Engineer: The target is a YdhG-like domain-containing protein from Actinomycetota: MPRTVIDDYLDTVAPVPRATLEKLRQDLHSLLPGVEECISYGLPAFRHDGVVLAAFAAGKQFCSYYPMSGSVLSRIPEAERFEQTKGSLHFDHDRPLPKALVKKMVNERRRIELEKRAKRVKK

The starting binder is: GAEFSVEKFAKRALKRGMKPAAYLAMFIKAFGDMTPSEMREELKFWLKANGLSDFSVEALEEEEEQ

Computed backbone of the complex, before any changes:
């Protein structure tokens, strides 16, 4: 895979959280074939079909996953064991998120987007 | 009322040369499904998590007191 803006971001991250976020990055590509990597307001993000569906950051004390909707985490029981806010899920620098959880978060965000698009078409 | 505006926060942060804080404010805005109160709480946490808490406390309090 050619170098992207997310590689530039990860080069600035300490080795342990860098490896943890690289695993998340790989899982997102597996779950979203053809997904585009970008920087959304300074954060590494993943755009699919014109919509940012996921983003992440290496914070000072933990890594964050951003599900890009305030309605995702409350619908996923498996997320409850993680520290979180309405818009972010937090995980230790050395503990990658399980791929199955990432899949549920991505799929819920995609479901929300498909519902929004169906309403906009009005057919 | 004097409700929190993430857009006003971002504009003030840019005027102060605080681009990372302005970007986080625009990032929460991009979610598109949060109330002003929810965005205020998320932004406070995100600024702290990213080492920018000194800016968020002062700016939020000034806006709410006016």
């Amino acid at each position: 895979m050619p170098r992207t803006v997310i590689d530039d971001y990860l080069d600035t991250v300490a080795p342990v959280p860098r490896a943890t976020l690289e695993k998340l990055r790989q899982d997102l590509h597996s779950l979203l074939p053809g997904v585009e990597e970008c920087i959304s307001y300074g954060l590494p993000a993943f755009r699919h079909d014109g919509v940012v569906l996921a983003a992440f950051a290496a914070g000072k004390q933990f890594c964050s996953y951003y599900p890009m909707s305030g309605s995702v985490l409350s619908r996923i029981p498996e997320a409850e064991r993680f520290e979180q806010t309405k818009g972010s899920l937090h995980f230790d620098h050395d503990r990658p998120l399980p791929k199955a959880l990432v899949k549920k978060m991505v799929n819920e965000r995609r479901r929300i987007e498909l519902e929004k698009r169906a309403k906009r078409v009005k057919k | 009322g004097a409700e929190f505006s993430v857009e006003k926060f971002a504009k003030r942060a840019l005027k102060r040369g605080m681009k990372p804080a302005a970007y986080l404010a625009m990032f929460i805005k991009a979610f598109g499904d949060m109330t002003p109160s929810e965005m205020r709480e998320e932004l406070k946490f995100w600024l702290k998590a990213n080492g920018l808490s000194d800016f968020s406390v002062e700016a939020l309090e000034e806006e709410e007191e006016q």

Analyst: All structures and binding outcomes here are computed predictions, not measurements.

Engineer: What comes of changing the binder's methionine 26 to histidine and methionine 34 to serine?

Analyst: Predicted binding is far weaker, so the starting design remains the template, the best so far. Met26 rests against target Tyr41, while Met34 grazes target Gly70, Lys86 and Gly87. The variant has no reliable placement, perhaps because both replacements give up nonpolar surface.

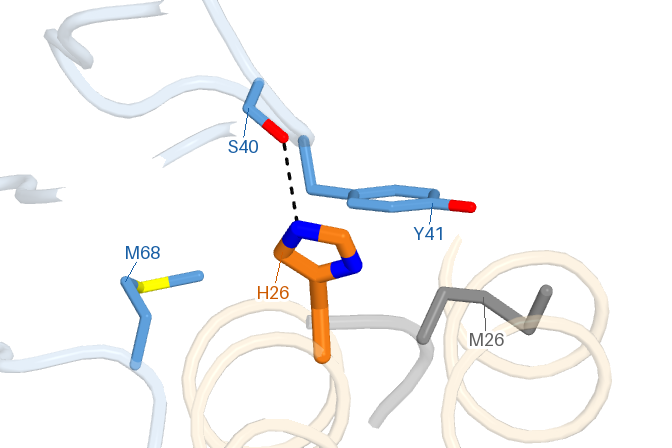
Methionine 26 to histidine, with the old side chain gray, the new orange, and target Ser40, Tyr41 and Met68 blue. Each close-up shows one of several predicted models, with close polar atoms joined by dashes; the description keeps to bonds found in a majority of the models.

Engineer: And alanine 30 to leucine with glutamate 42 to glutamine?

Analyst: The pair is predicted to be neutral, and the template stays. In helix 2, Ala30 only brushes target Tyr41, whereas Leu30 packs against it and target Met68. In helix 3, Gln42 keeps glutamate's hydrogen bonds to target Thr85 and the Gly87 backbone, but loses the packing on Gly87. Those bonds apparently need no negative charge.

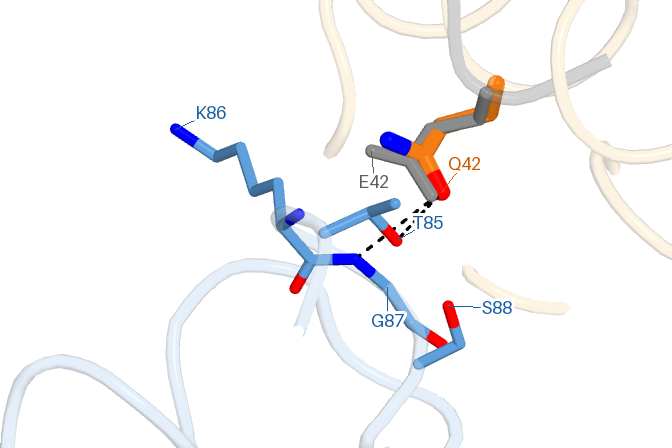
Glutamate 42 to glutamine, beside target Thr85, Lys86, Gly87 and Ser88.

Engineer: What about methionine 34 to leucine and phenylalanine 45 to alanine?

Analyst: That design underperforms badly in silico and is dropped. Alanine removes a helix 3 ring lying against target Phe62, Thr85 and His90, and leucine reshapes a light loop contact. With no dependable complex predicted, neither replacement can be singled out.

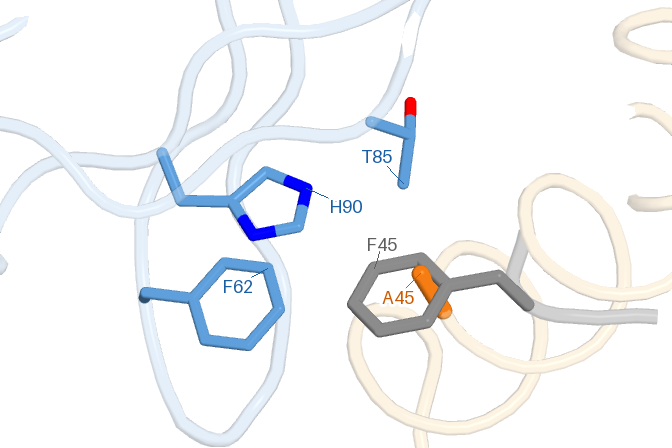
Phenylalanine 45 to alanine, near target Phe62, Thr85 and His90.

Engineer: How does methionine 26 to glutamine fare with glycine 51 to leucine?

Analyst: It is expected to be a much weaker binder, so the template holds. Its position on the target is uncertain. Glutamine may cover target Tyr41 less well than methionine. Gly51 has no consistent target contact, though leucine could restrict its loop.

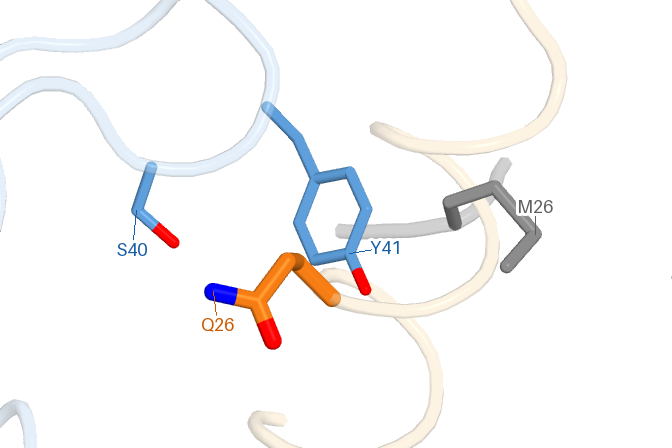
Methionine 26 to glutamine, overlaid on the template's pose by target Ser40 and Tyr41.

Engineer: Next, methionine 34 to lysine and glutamate 38 to tyrosine?

Analyst: These are predicted to be strongly deleterious, and neither is kept. Glu38 in helix 3 forms a salt bridge with target Lys86. Removing that acid while adding a positive charge nearby may be unfavorable, but the new contacts are unresolved.

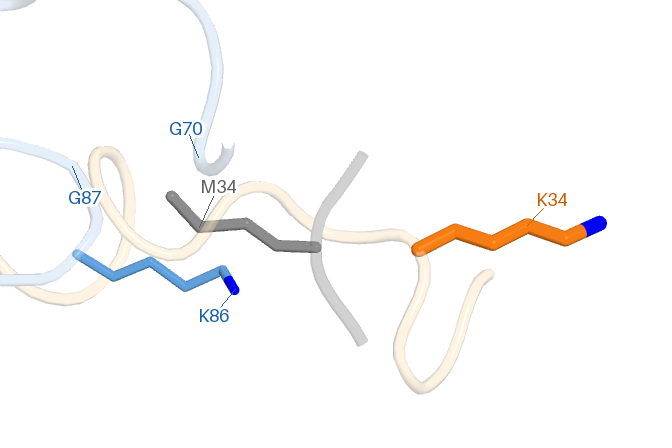
Methionine 34 to lysine, overlaid on the template's pose by target Gly70, Lys86 and Gly87.

Engineer: What happens with alanine 30 to methionine and glutamate 42 to tryptophan?

Analyst: Predicted binding is much weaker, leaving the template in place. No convincing pose emerges. Tryptophan is probably too bulky to reproduce glutamate's hydrogen bonds at target Thr85 and Gly87, although the longer Met30 near target Tyr41 could contribute.

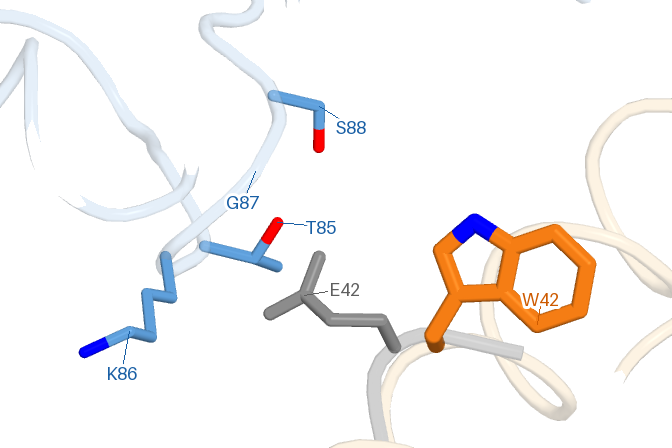
Glutamate 42 to tryptophan, overlaid on the template's pose by target Thr85 through Ser88.

Engineer: And glutamate 38 to tyrosine with glutamate 42 to phenylalanine?

Analyst: This round underperforms heavily in silico and is discarded. Two acids that engage the target loop from Thr85 to Gly87 become aromatics, and the binder finds no clear seat. That loop's lysine, hydroxyl and backbone groups plausibly prefer polar partners.

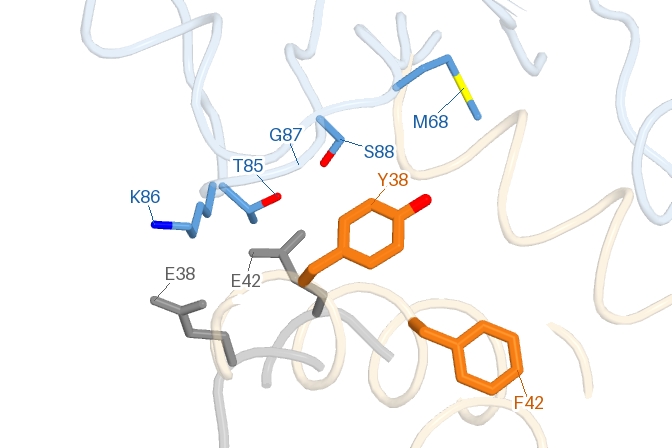
Glutamate 38 to tyrosine and glutamate 42 to phenylalanine, overlaid on the template's pose by target Met68 and Thr85 through Ser88.

Engineer: What of aspartate 33 to lysine and glutamate 42 to isoleucine?

Analyst: The result is expected to be a far weaker binder and is set aside. Asp33, in the loop after helix 2, hydrogen-bonds to target Ser69 and the Gly70 backbone. Neither new side chain can accept hydrogen bonds, which may explain the lack of a trustworthy pose.

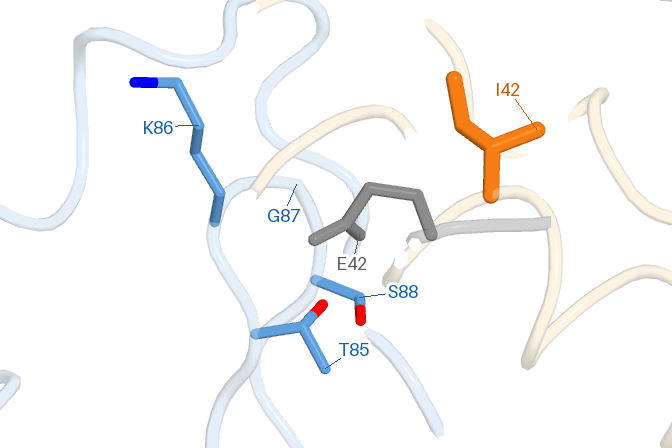
Glutamate 42 to isoleucine, overlaid on the template's pose by target Thr85 through Ser88.

Engineer: How about phenylalanine 31 to tyrosine and aspartate 33 to glutamate?

Analyst: Together they are predicted to be highly deleterious, so the template is unchanged. Phe31 in helix 2 nestles against target Tyr66, Met68, Ser69 and Gly87. The variant adds only a hydroxyl and a methylene, yet cannot be placed reliably, suggesting a close fit at one or both positions.

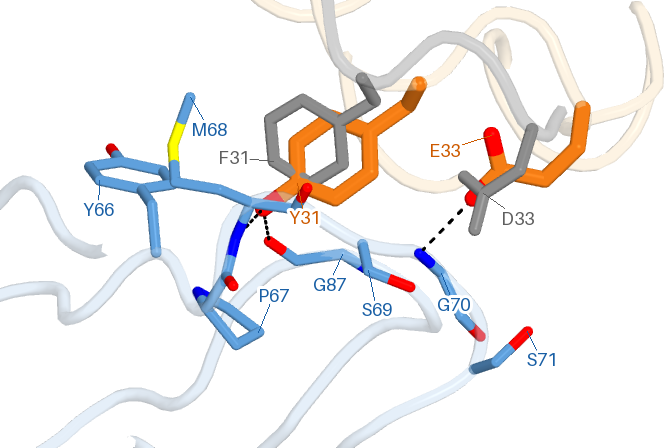
Phenylalanine 31 to tyrosine and aspartate 33 to glutamate, near target Tyr66 through Ser71 and Gly87.

Engineer: And phenylalanine 31 to asparagine with phenylalanine 45 to glutamine?

Analyst: Predicted binding is far weaker, and both are dropped. The rings cover target patches around Met68 and Phe62, respectively. Smaller polar amides probably substitute poorly for at least one, though their own contacts are uncertain.

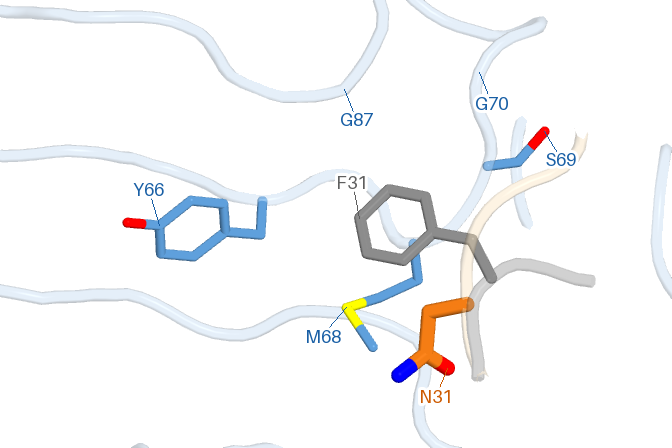
Phenylalanine 31 to asparagine, near target Tyr66, Met68, Ser69, Gly70 and Gly87.

Engineer: What do phenylalanine 27 to leucine and phenylalanine 31 to isoleucine give?

Analyst: A design that greatly underperforms in silico and is not retained. Phe27 in helix 2 reaches target Tyr41, Leu43, Ala55, Tyr66 and Met68. Both replacements are hydrophobic, yet no credible complex results, so ring size or flatness may matter too.

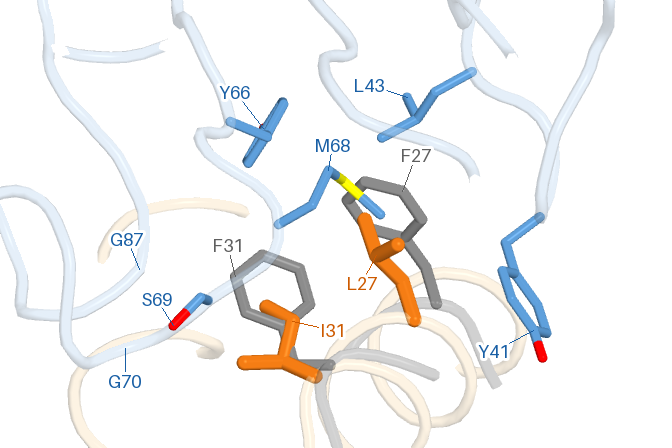
Phenylalanine 27 to leucine and phenylalanine 31 to isoleucine, near target Tyr41, Leu43, Tyr66 and Met68.

Engineer: Then tyrosine 23 to aspartate with phenylalanine 31 to leucine?

Analyst: That is expected to be a much weaker binder, and the template stands. Asp23 in helix 2 still meets target Tyr41, but Leu31 keeps only target Met68 and Gly87, losing Tyr66 and Ser69. The hydrogen bond to target Gly70 passes from binder Asp33 to the backbone of binder Gly32, and Asp33 gains a salt bridge with target Lys116. These gains seem not to offset the lost packing, or a possible cost of placing charge against Tyr41.

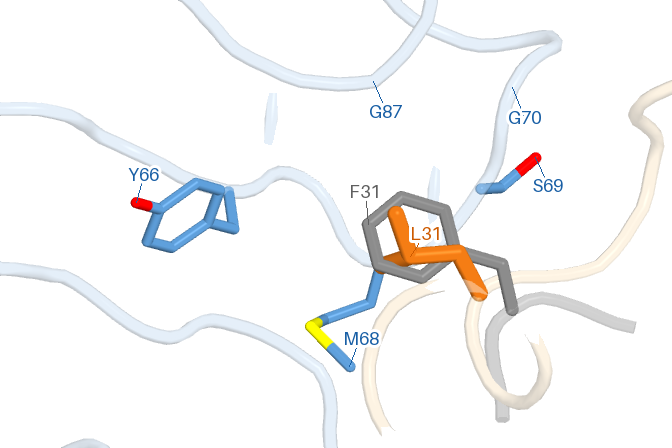
Phenylalanine 31 to leucine, near target Tyr66, Met68, Ser69, Gly70 and Gly87.

Engineer: What about tyrosine 23 to asparagine and alanine 49 to glycine?

Analyst: Predicted binding is stronger, and this becomes the template. Asn23 preserves the contact with target Tyr41. In helix 3, Ala49's packing against target Phe62 gives way to a hydrogen bond between the backbones of Gly49 and target Gln61. Binder Asp33 also gains a hydrogen bond to target Ser71, and binder Phe45 reaches target Glu83. Losing the methyl may let the backbones approach, though neither replacement is tested alone.

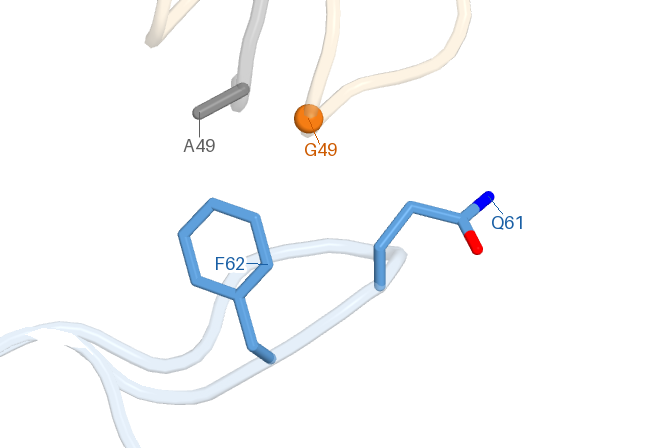
Alanine 49 to glycine, beside target Gln61 and Phe62.

Engineer: And methionine 34 to leucine with glycine 51 to aspartate?

Analyst: The pair outperforms the template in silico, and both carry forward. Where Gly51 has no steady partner, Asp51 lies against target Lys60 and hydrogen-bonds to target Gln61, while binder Gly49 adds a backbone bond to Lys60. Leu34 only skims target Gly70 and Lys86, whereas Met34 in the outgoing template packs against both and Gly87. The bond to target Ser71 and the salt bridge to Lys86 disappear, so the new polar contacts may outweigh several losses.

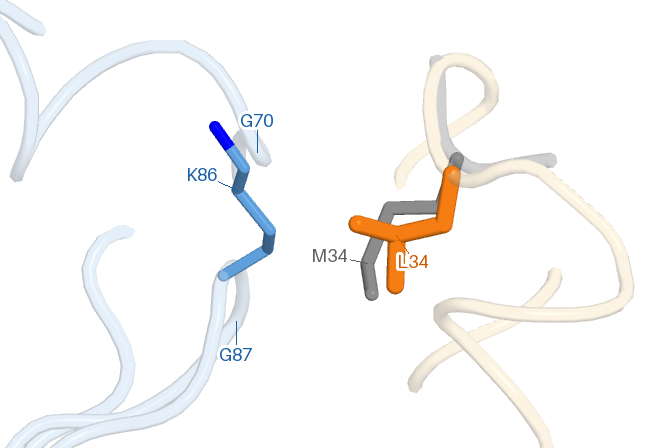
Methionine 34 to leucine, near target Gly70, Lys86 and Gly87.

Engineer: How do glutamate 41 to lysine and aspartate 51 to glycine fare?

Analyst: They are predicted to be deleterious and are not adopted. Binder position 41 in helix 3 merely grazes target Thr85 either way. Gly51 loses aspartate's hold on target Lys60 and Gln61, although binder Glu38 regains its salt bridge. This suggests Asp51 is useful, but the charge reversal could also matter.

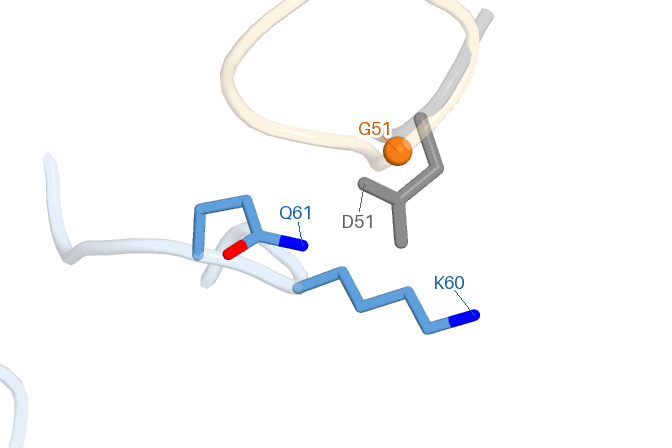
Aspartate 51 to glycine, beside target Lys60 and Gln61.

Engineer: What comes of alanine 21 to leucine with phenylalanine 45 to alanine?

Analyst: This is expected to be a stronger binder and becomes the template. Position 21 in helix 2 has no stable target contact before or after. Phe45 packs against target Glu83, Thr85 and His90, while Ala45 just brushes target Phe62, Thr85 and His90. Binder Asp51 gains packing on target Gln61, but the contacts do not really explain the improvement. Leu34 and Ala45, which fare so poorly together in the third round, now coexist, so their effect appears to depend on the surrounding sequence.

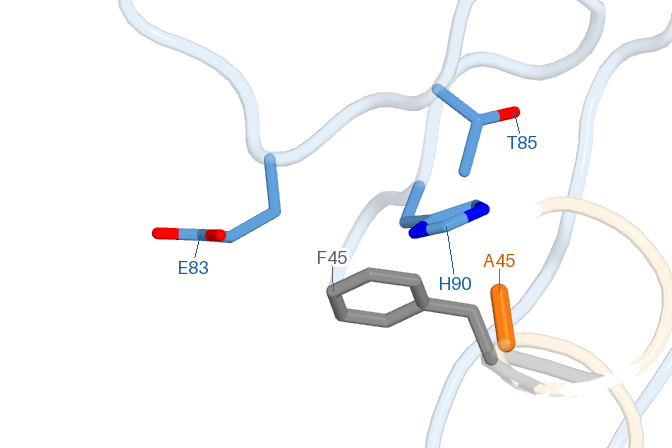
Phenylalanine 45 to alanine, near target Glu83, Thr85 and His90.

Engineer: And leucine 34 to alanine with lysine 48 to glycine?

Analyst: Predicted binding is far weaker, so the template stays. Leu34 lightly touches target Gly70 and Lys86, as Lys48 does target Gln61. Such faint contacts hardly explain why the pose becomes uncertain. Glycine may loosen helix 3, or alanine may leave the binder's loop poorly supported.

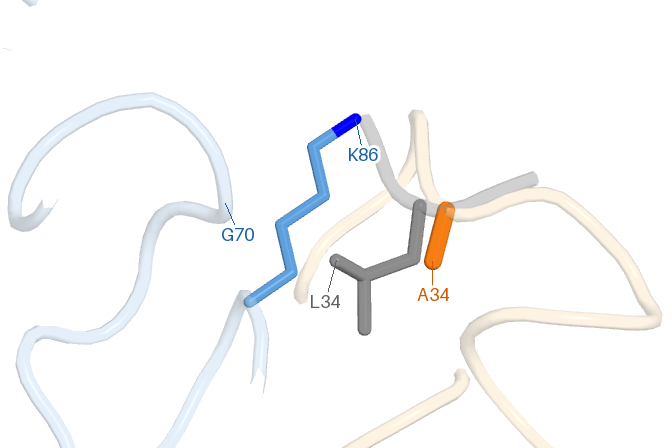
Leucine 34 to alanine, near target Gly70 and Lys86.

Engineer: What about methionine 26 to arginine and glutamate 38 to tyrosine?

Analyst: The variant underperforms by a wide margin in silico and is dropped. Met26 leans on target Tyr41, and Glu38 on target Lys86. The new contacts cannot be assigned, but arginine may suit the ring less well, and tyrosine removes a negative charge beside the lysine.

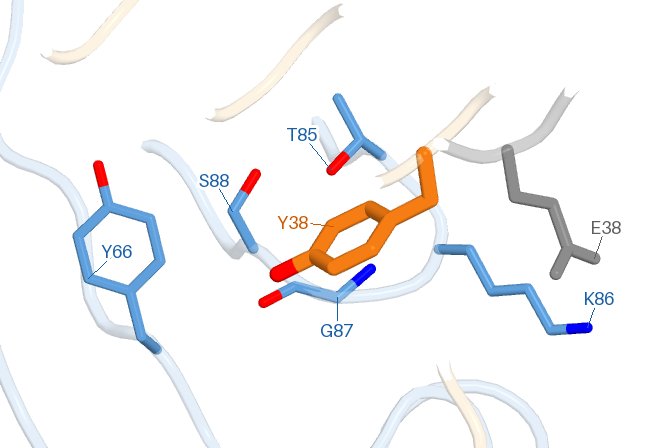
Glutamate 38 to tyrosine, near target Tyr66 and Thr85 through Ser88.

Engineer: Which design is best overall?

Analyst: The one from round sixteen, with predicted binding far stronger than at the start and a confidently modelled interface. It carries alanine 21 to leucine, tyrosine 23 to asparagine, methionine 34 to leucine, phenylalanine 45 to alanine, alanine 49 to glycine and glycine 51 to aspartate.

Its sequence is: GAEFSVEKFAKRALKRGMKPLANLAMFIKAFGDLTPSEMREELKAWLKGNDLSDFSVEALEEEEEQ

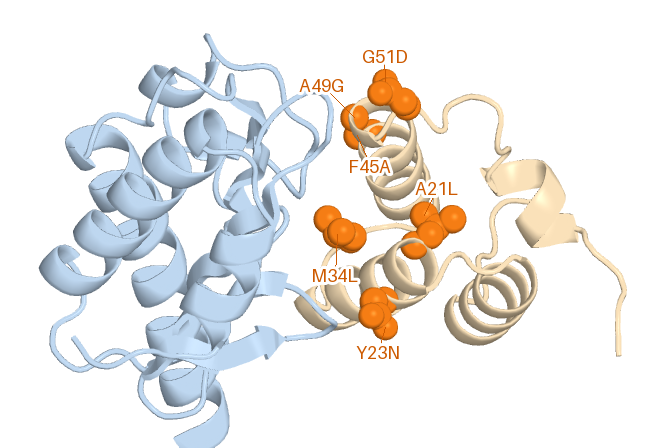
The final complex, with the target pale blue, the binder pale orange and side chains that differ from the start as orange spheres.

Engineer: So what does this target want from a binder?

Analyst: The predictions favor a hydrophobic center on helix 2: Phe27 and Phe31 against target Tyr66 and Met68, Leu24 also on Tyr66, and Met26 on target Tyr41 alongside the neutral Asn23. Around it they favor hydrogen-bond acceptors: Asp33 for target Ser69 and Gly70, and Glu42 for target Thr85, Gly87 and Ser88, with glutamine apparently tolerated there. Binder Glu38 sits against target Lys86. At target Lys60 and Gln61, they favor a small Gly49 followed by polar Asn50 and Asp51, and in that setting binder position 45 needs no ring.

Every round pairs two replacements, so individual preferences remain inferences. Still, the predictions argue against polar or charged residues at binder position 26, replacing Phe27, Phe31 or Asp33, tyrosine at 38, and bulky hydrophobic side chains at 42.